The target, a DUF4259 domain-containing protein from Corynebacterium, has this sequence: MVAWLARRSGNAVELSRAFVELGLEELGGNYTDTELPQGDAFLIAAALAAVAAQAKKNKGTVNLAEWGERGEVALGRDVPRLTQLATAMKYFALAPEDHRVSQRWDEDTLTALADEAESLRGELD

The starting design is a 63-residue minibinder: MSKKERAQAKLAEIKRLMDAVLEKDPGANPEDYEALAAFLSRMAEKGNEEGLDIIIKNLKGQL

Predicted starting complex, target first:
């Protein structure tokens, strides 16, 4: 996902296009059990949510260096897609064990990640 | 070192541990670990050393 954004550095990115090109749009908000070309669907949604939260704080821009890539992107406002991302964070915070990626993590790790997802959900509101 | 600087150092350690796990586990997807690190960067920005230590312990247990 972050590499996808880096290729668009210096440009405006619409969440609607990101959802289509990354494969999230077809899933209709159900990210718990699907592997996409760019990785696990929930992890893609979580990374987009983190990017969107930073953009909200920085007047619509995101510096990708914090995620290990070069460049900066402008992220357009898209309330329906932001709502879908916030909902995905809420579902992980409520039931991390229902997500396929949680099979790699112990209970303490799932709790720490769930707390972060809830914080991110709150920032997207 | 400040709390934030210590947290950023822990995130860097997590990224090294993820690389080691990826080399050991043929079923792991590098894109998933890249996305996860982006998500965990928020913990580091907040100086959440306890949360990052939990992740470090988990990753070390996978090696």
């Amino acid at each position: 996902m972050v590499a996808w954004l880096a290729r668009r550095s210096g440009n405006a990115v619409e969440l609607s296009r990101a959802f289509v090109e990354l494969g999230l749009e077809e899933l209709g908000g159900n990210y718990t059990d699907t592997e996409l070309p760019q990785g696990d669907a929930f992890l893609i949604a979580a990374a987009l949510a983190a990017v969107a939260a930073q953009a909200k704080k920085n007047k619509g821009t995101v510096n990708l260096a914090e995620w290990g890539e070069r460049g900066e992107v402008a992220l357009g406002r898209d309330v329906p897609r932001l709502t879908q991302l916030a909902t995905a964070m809420k579902y992980f915070a409520l039931a991390p064990e229902d997500h396929r990626v949680s099979q790699r993590w112990d209970e303490d790790t799932l709790t720490a990640l769930a707390d972060e997802a809830e914080s991110l959900r709150g920032e997207l509101d | 070192m400040s709390k934030k600087e210590r947290a950023q150092a822990k995130l860097a350690e997590i990224k090294r541990l993820m690389d080691a796990v990826l080399e050991k586990d043929p079923g792991a997807n590098p894109e998933d670990y890249e996305a996860l690190a982006a998500f965990l960067s928020r913990m580091a920005e907040k100086g959440n050393e306890e949360g990052l230590d939990i992740i470090i312990k988990n990753l070390k247990g996978q090696l």

The site on the target is largely helical. It combines nonpolar residues, including Leu43, Ala47, Trp67, Leu113 and Leu120, with acidic ones such as Asp108, Glu116 and Glu123. The binder meets it mainly through its second and third helices. All structures and effects on binding described here come from computational prediction, not from experiment.

Trial 1 changes binder lysine 46 to tyrosine in helix 2 and isoleucine 54 to aspartate in helix 3. The predicted grip on the target loosens. Tyrosine finds new hydrogen bonds but gives up a salt bridge to target Glu116. Aspartate replaces nonpolar packing with a negative charge beside target Asp108, a plausible source of repulsion, though the edits are not tested separately. The start remains the running best.

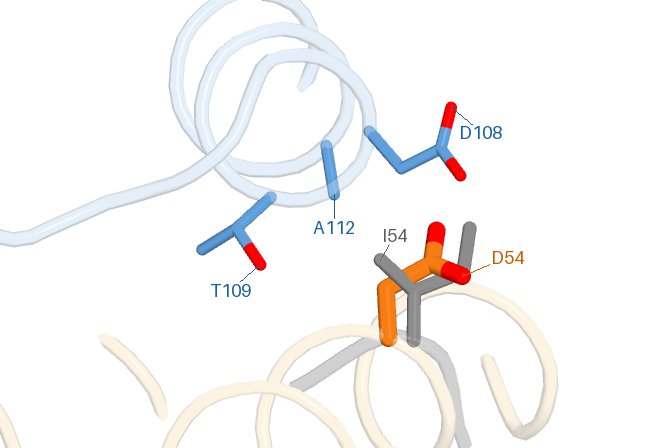
Isoleucine 54 (gray) to aspartate (orange), with target Asp108, Thr109 and Ala112 in blue. Dashes in these pictures mark polar contacts in a single prediction; only those that persist from model to model count as bonds in the text.

Trial 2 changes methionine 43 to asparagine in helix 2, which seems to hurt predicted binding. Methionine lies against target Ala112, Leu113 and Glu116, whereas asparagine only grazes Glu116. The shorter, polar side chain probably leaves this patch poorly covered, and methionine stays.

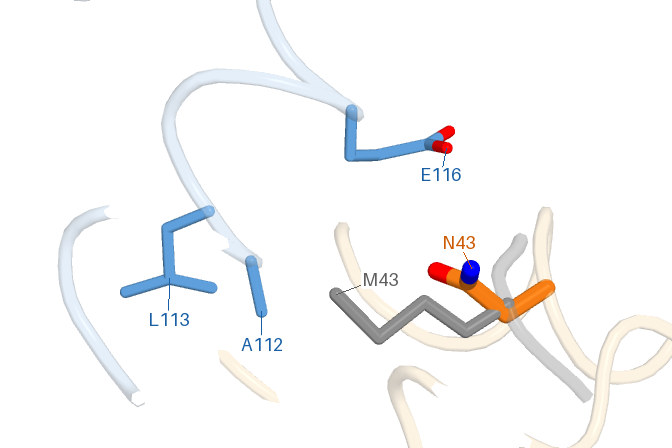
Methionine 43 to asparagine, with target Ala112, Leu113 and Glu116.

Trial 3 changes phenylalanine 39 to isoleucine and serine 41 to alanine, both in helix 2. The variant is predicted to be a stronger binder than the running best. Isoleucine keeps contact with target Ala46 and Glu116 but loses Leu113, Ala117 and Leu120, and alanine gives up a hydrogen bond to target Trp67. These losses do not explain the gain, although new contacts nearby, including binder Leu36 against target Leu113, may reflect a better seated helix. Both edits are carried forward.

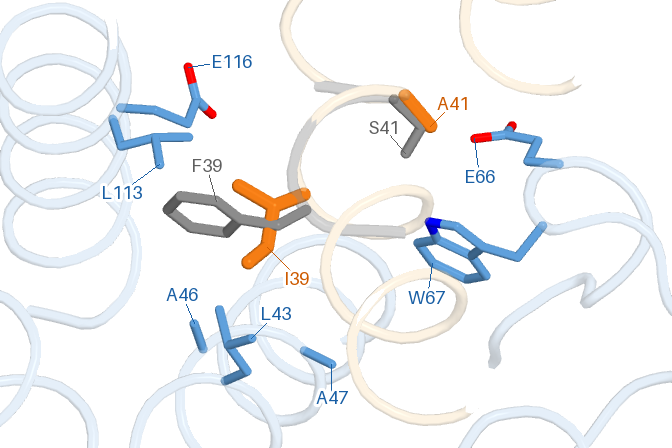
Phenylalanine 39 to isoleucine and serine 41 to alanine, with target Ala46, Trp67, Leu113 and Glu116.

Trial 4 changes lysine 46 to threonine and, in helix 3, asparagine 58 to glutamate. This sequence is computed to bind with much the same tightness. Threonine loses the lysine's links to target Glu116 and Ser119. Glutamate rests against target Trp105 and hydrogen bonds to Thr109, but brings its charge close to Asp106. Gains and losses may cancel, and neither edit is kept.

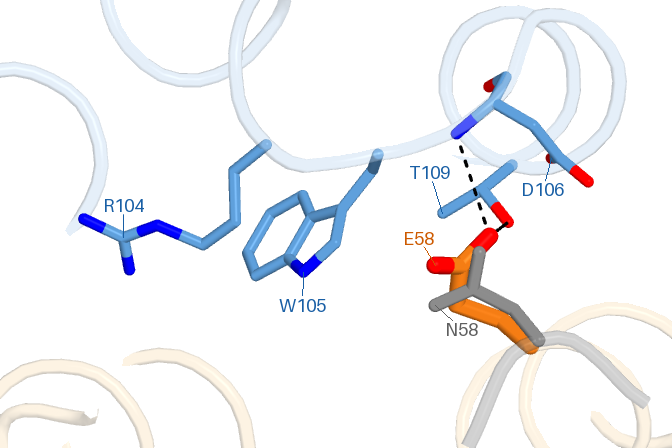
Asparagine 58 to glutamate, with target Trp105, Asp106 and Thr109.

Trial 5 changes asparagine 29 to lysine in the loop before helix 2. The binder is expected to hold the target about as avidly as the running best. A hydrogen bond to target Glu35 becomes a salt bridge, which may add little if water competes for both charges. Asparagine stays.

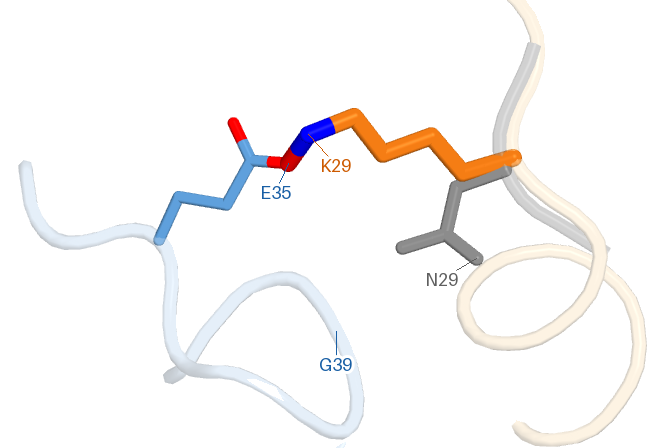
Asparagine 29 to lysine, with target Glu35 and Gly39.

Trial 6 changes alanine 35 to asparagine in helix 2. Modelling suggests better binding. Alanine simply touches target Leu43. Asparagine keeps that contact, reaches Ala47 and hydrogen bonds to the target backbone at Met1 and Gln38. A small amide appears to suit a spot where backbone polar groups border nonpolar side chains. The edit joins the running best.

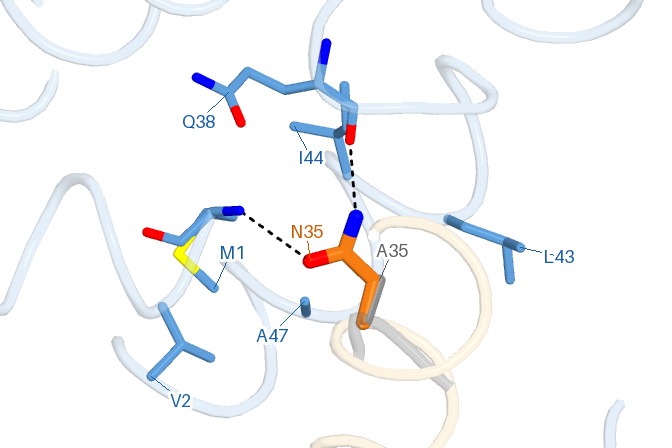
Alanine 35 to asparagine, with target Met1, Gln38, Leu43 and Ala47.

Trial 7 changes arginine 42 to lysine in helix 2. The modelled grip neither tightens nor loosens. Lysine loses the arginine's bonds to target Glu116 and Ser119, but keeps the packing against Ala50 and Leu120 and the salt bridge to Glu123, and adds a hydrogen bond to Gln54. Either long, positive side chain seems adequate, and arginine is retained.

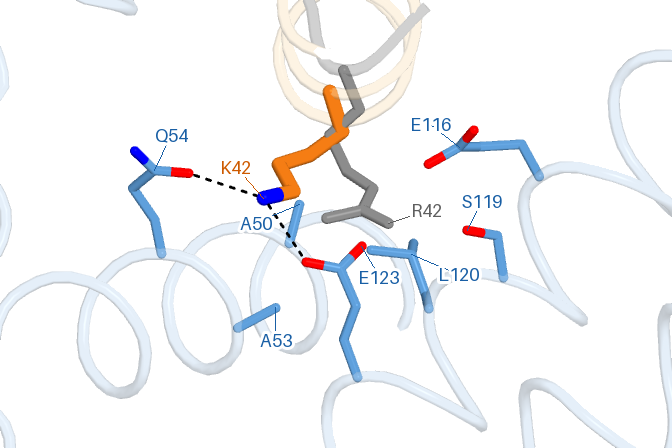
Arginine 42 to lysine, with target Ala50, Gln54, Glu116, Leu120 and Glu123.

Trial 8 changes asparagine 58 to phenylalanine, which seems to do nothing for predicted binding. The ring lies against target Arg104, Trp105 and Asp106, which asparagine only brushes. Closer contact here apparently counts for little, and the edit is dropped.

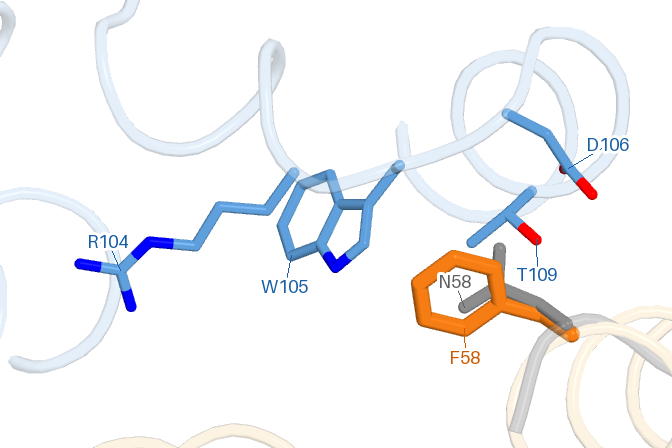
Asparagine 58 to phenylalanine, with target Arg104, Trp105 and Asp106.

Trial 9 changes glutamate 31 to aspartate and leucine 40 to phenylalanine in helix 2. The variant is predicted to be about equally effective. The shorter acid still touches target Gln38 but loses a hydrogen bond to the Met1 backbone. Position 40 hardly reaches the target with either side chain, which may explain its tolerance. Neither edit is kept.

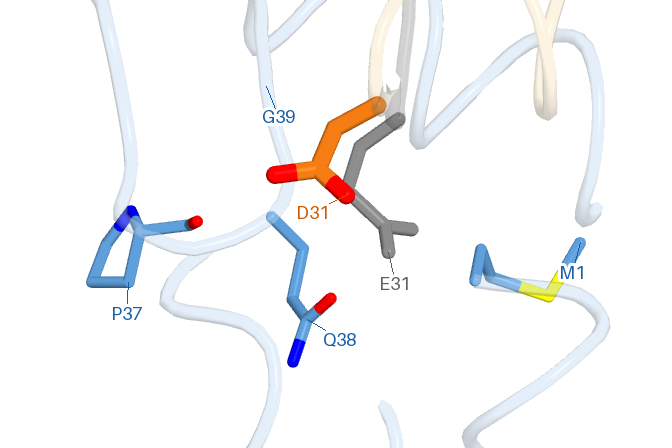
Glutamate 31 to aspartate, with target Met1 and Gln38.

Trial 10 changes glutamate 34 to aspartate in helix 2. The computed tightness of binding is essentially unchanged. Glutamate hydrogen bonds to the target backbone at Met1 and Val2 but sits near the like charge of Glu69, while aspartate makes no lasting contact. Relief from repulsion may offset the lost bonds. Glutamate stays.

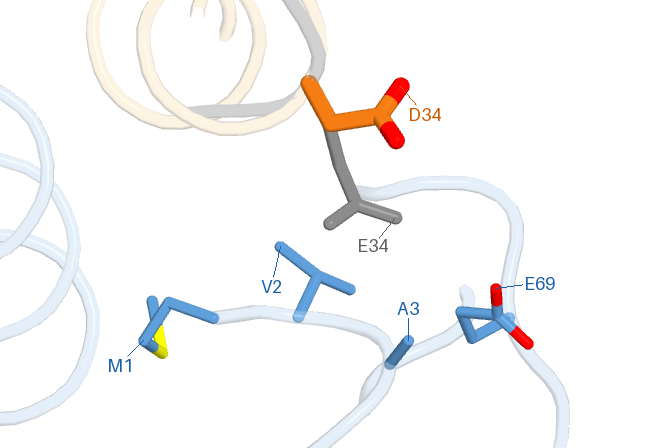
Glutamate 34 to aspartate, with target Met1, Val2 and Glu69.

Trial 11 changes alanine 38 to glutamine in helix 2. By prediction, this variant should bind about as avidly as the running best. Glutamine preserves the contacts with target Ala47 and Trp67 and extends to Val2, but confining a flexible, polar side chain may cost what the added packing earns. It is not kept.

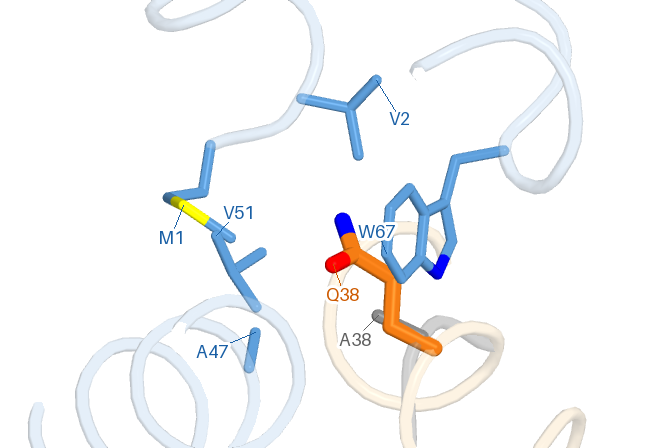
Alanine 38 to glutamine, with target Val2, Ala47 and Trp67.

Trial 12 changes alanine 38 to threonine and isoleucine 39 to glutamine. The calculation suggests unchanged binding. Threonine keeps target Ala47 but loses Trp67, and glutamine keeps target Ala46 but loses Glu116. The contacts do not explain why these losses are tolerated. The running best stands.

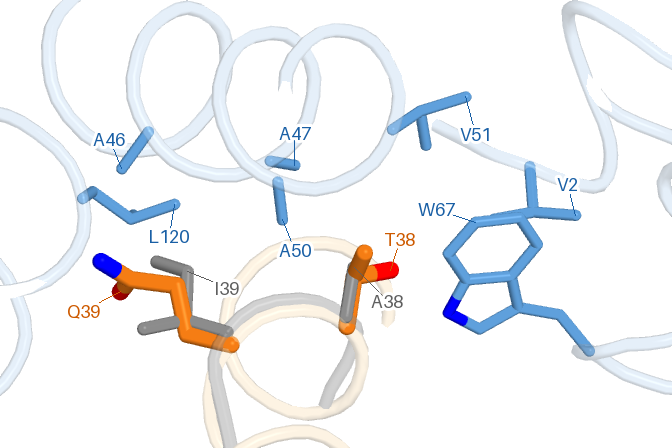
Alanine 38 to threonine and isoleucine 39 to glutamine, with target Ala46, Ala47 and Trp67.

Trial 13 changes alanine 38 to valine and isoleucine 39 to phenylalanine, the starting residue. The predicted grip tightens. Valine presents more nonpolar surface than alanine to target Ala47 and Trp67, while the ring regains target Leu113, Ala117 and Leu120. Fuller hydrophobic packing is the likely reason, though neither edit can be credited alone. Both are carried forward.

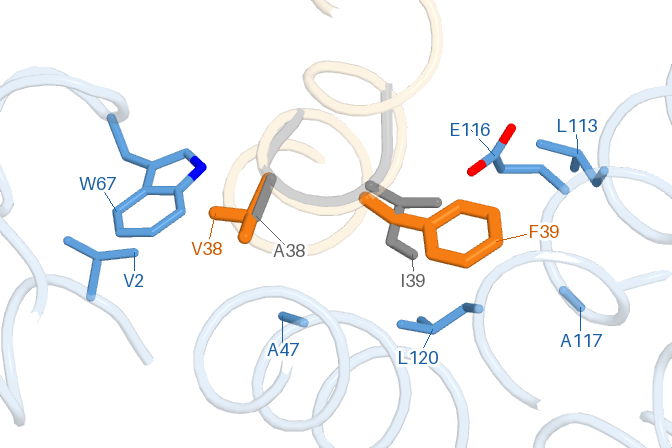
Alanine 38 to valine and isoleucine 39 to phenylalanine, with target Ala47, Trp67, Leu113, Ala117 and Leu120.

Trial 14 changes asparagine 35 to tyrosine and phenylalanine 39 to histidine. The pair seems to hurt predicted binding severely. Tyrosine adds packing against target residues including Ile44 but loses the hydrogen bond to the Met1 backbone. Histidine retains only target Glu116, and binder Met43 loses target Ala112 and Leu113. The polar ring may fit poorly, or the bulky tyrosine may displace the helix. Both edits are discarded.

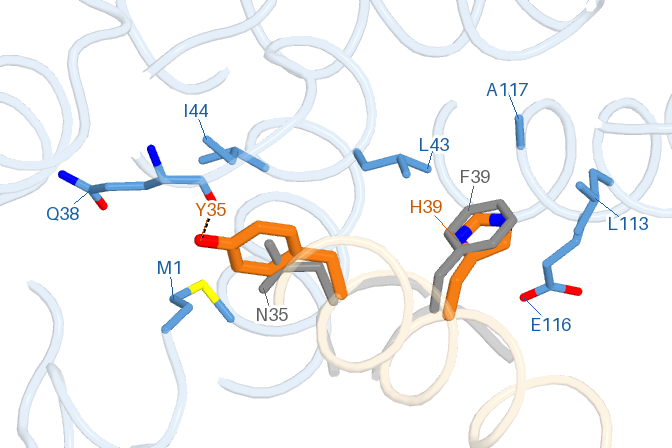
Asparagine 35 to tyrosine and phenylalanine 39 to histidine, with target Met1, Gln38, Ile44, Leu113 and Glu116.

Trial 15 changes asparagine 35 to aspartate and valine 38 to isoleucine. The modelled variant is about as effective a binder as the running best. Aspartate, lacking the amide's donor, loses the hydrogen bond to target Gln38 but keeps the one to Met1. Isoleucine adds packing against target Met1 and Val2, perhaps in compensation. Neither is adopted.

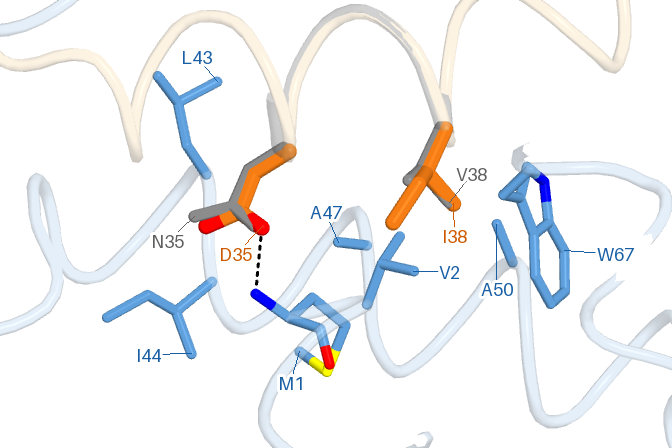
Asparagine 35 to aspartate and valine 38 to isoleucine, with target Met1, Val2, Leu43, Ala47 and Trp67.

Trial 16 changes arginine 42 to asparagine and asparagine 58 to serine. This sequence is predicted to bind more loosely. Position 42 loses its salt bridges to target Glu116 and Glu123 and its close packing against Ala50 and Leu120. Position 58 makes only glancing contact before and after, so the missing arginine is the likelier cause. The edits are set aside.

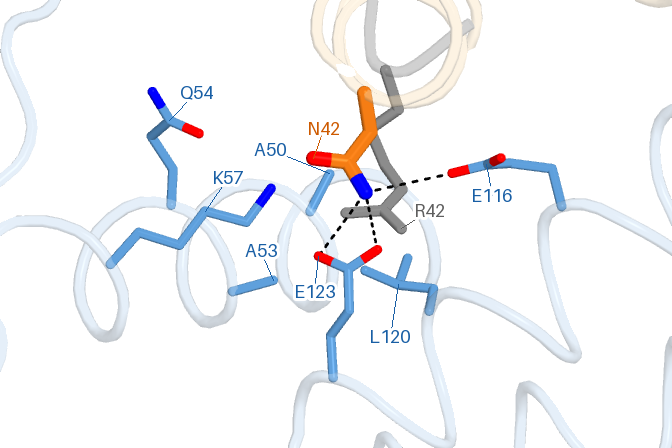
Arginine 42 to asparagine, with target Ala50, Glu116, Leu120 and Glu123.

The best design overall comes from trial 13 and is predicted to bind far better than the start, with a confidently modelled interface. Its net edits are alanine 35 to asparagine, alanine 38 to valine and serine 41 to alanine.

Its sequence is: MSKKERAQAKLAEIKRLMDAVLEKDPGANPEDYENLAVFLARMAEKGNEEGLDIIIKNLKGQL

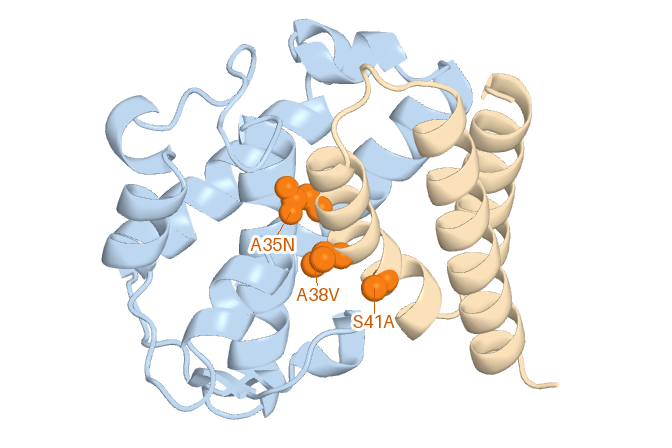
The final complex, with the target pale blue, the binder pale orange and side chains that differ from the start as orange spheres.

Against this target, the predictions favor an interface carried by binder helix 2. Position 35 does best with a small polar side chain that reaches the target backbone. Valine 38, phenylalanine 39 and methionine 43 give the preferred nonpolar cover for target Ala47, Trp67, Leu113 and Leu120. Position 42 suits arginine or lysine, which can both pack and pair with target glutamate, and helix 3 appears to benefit from a nonpolar residue at 54. The substitutions tried at binder positions 29, 31, 34 and 40, and added contact at 58, bring no evident gain.

The predictions disfavor a short polar residue at binder position 43. On the less certain evidence of paired edits, they also argue against one at 42, an acid at 54 beside target Asp108, and tyrosine 35 combined with histidine 39.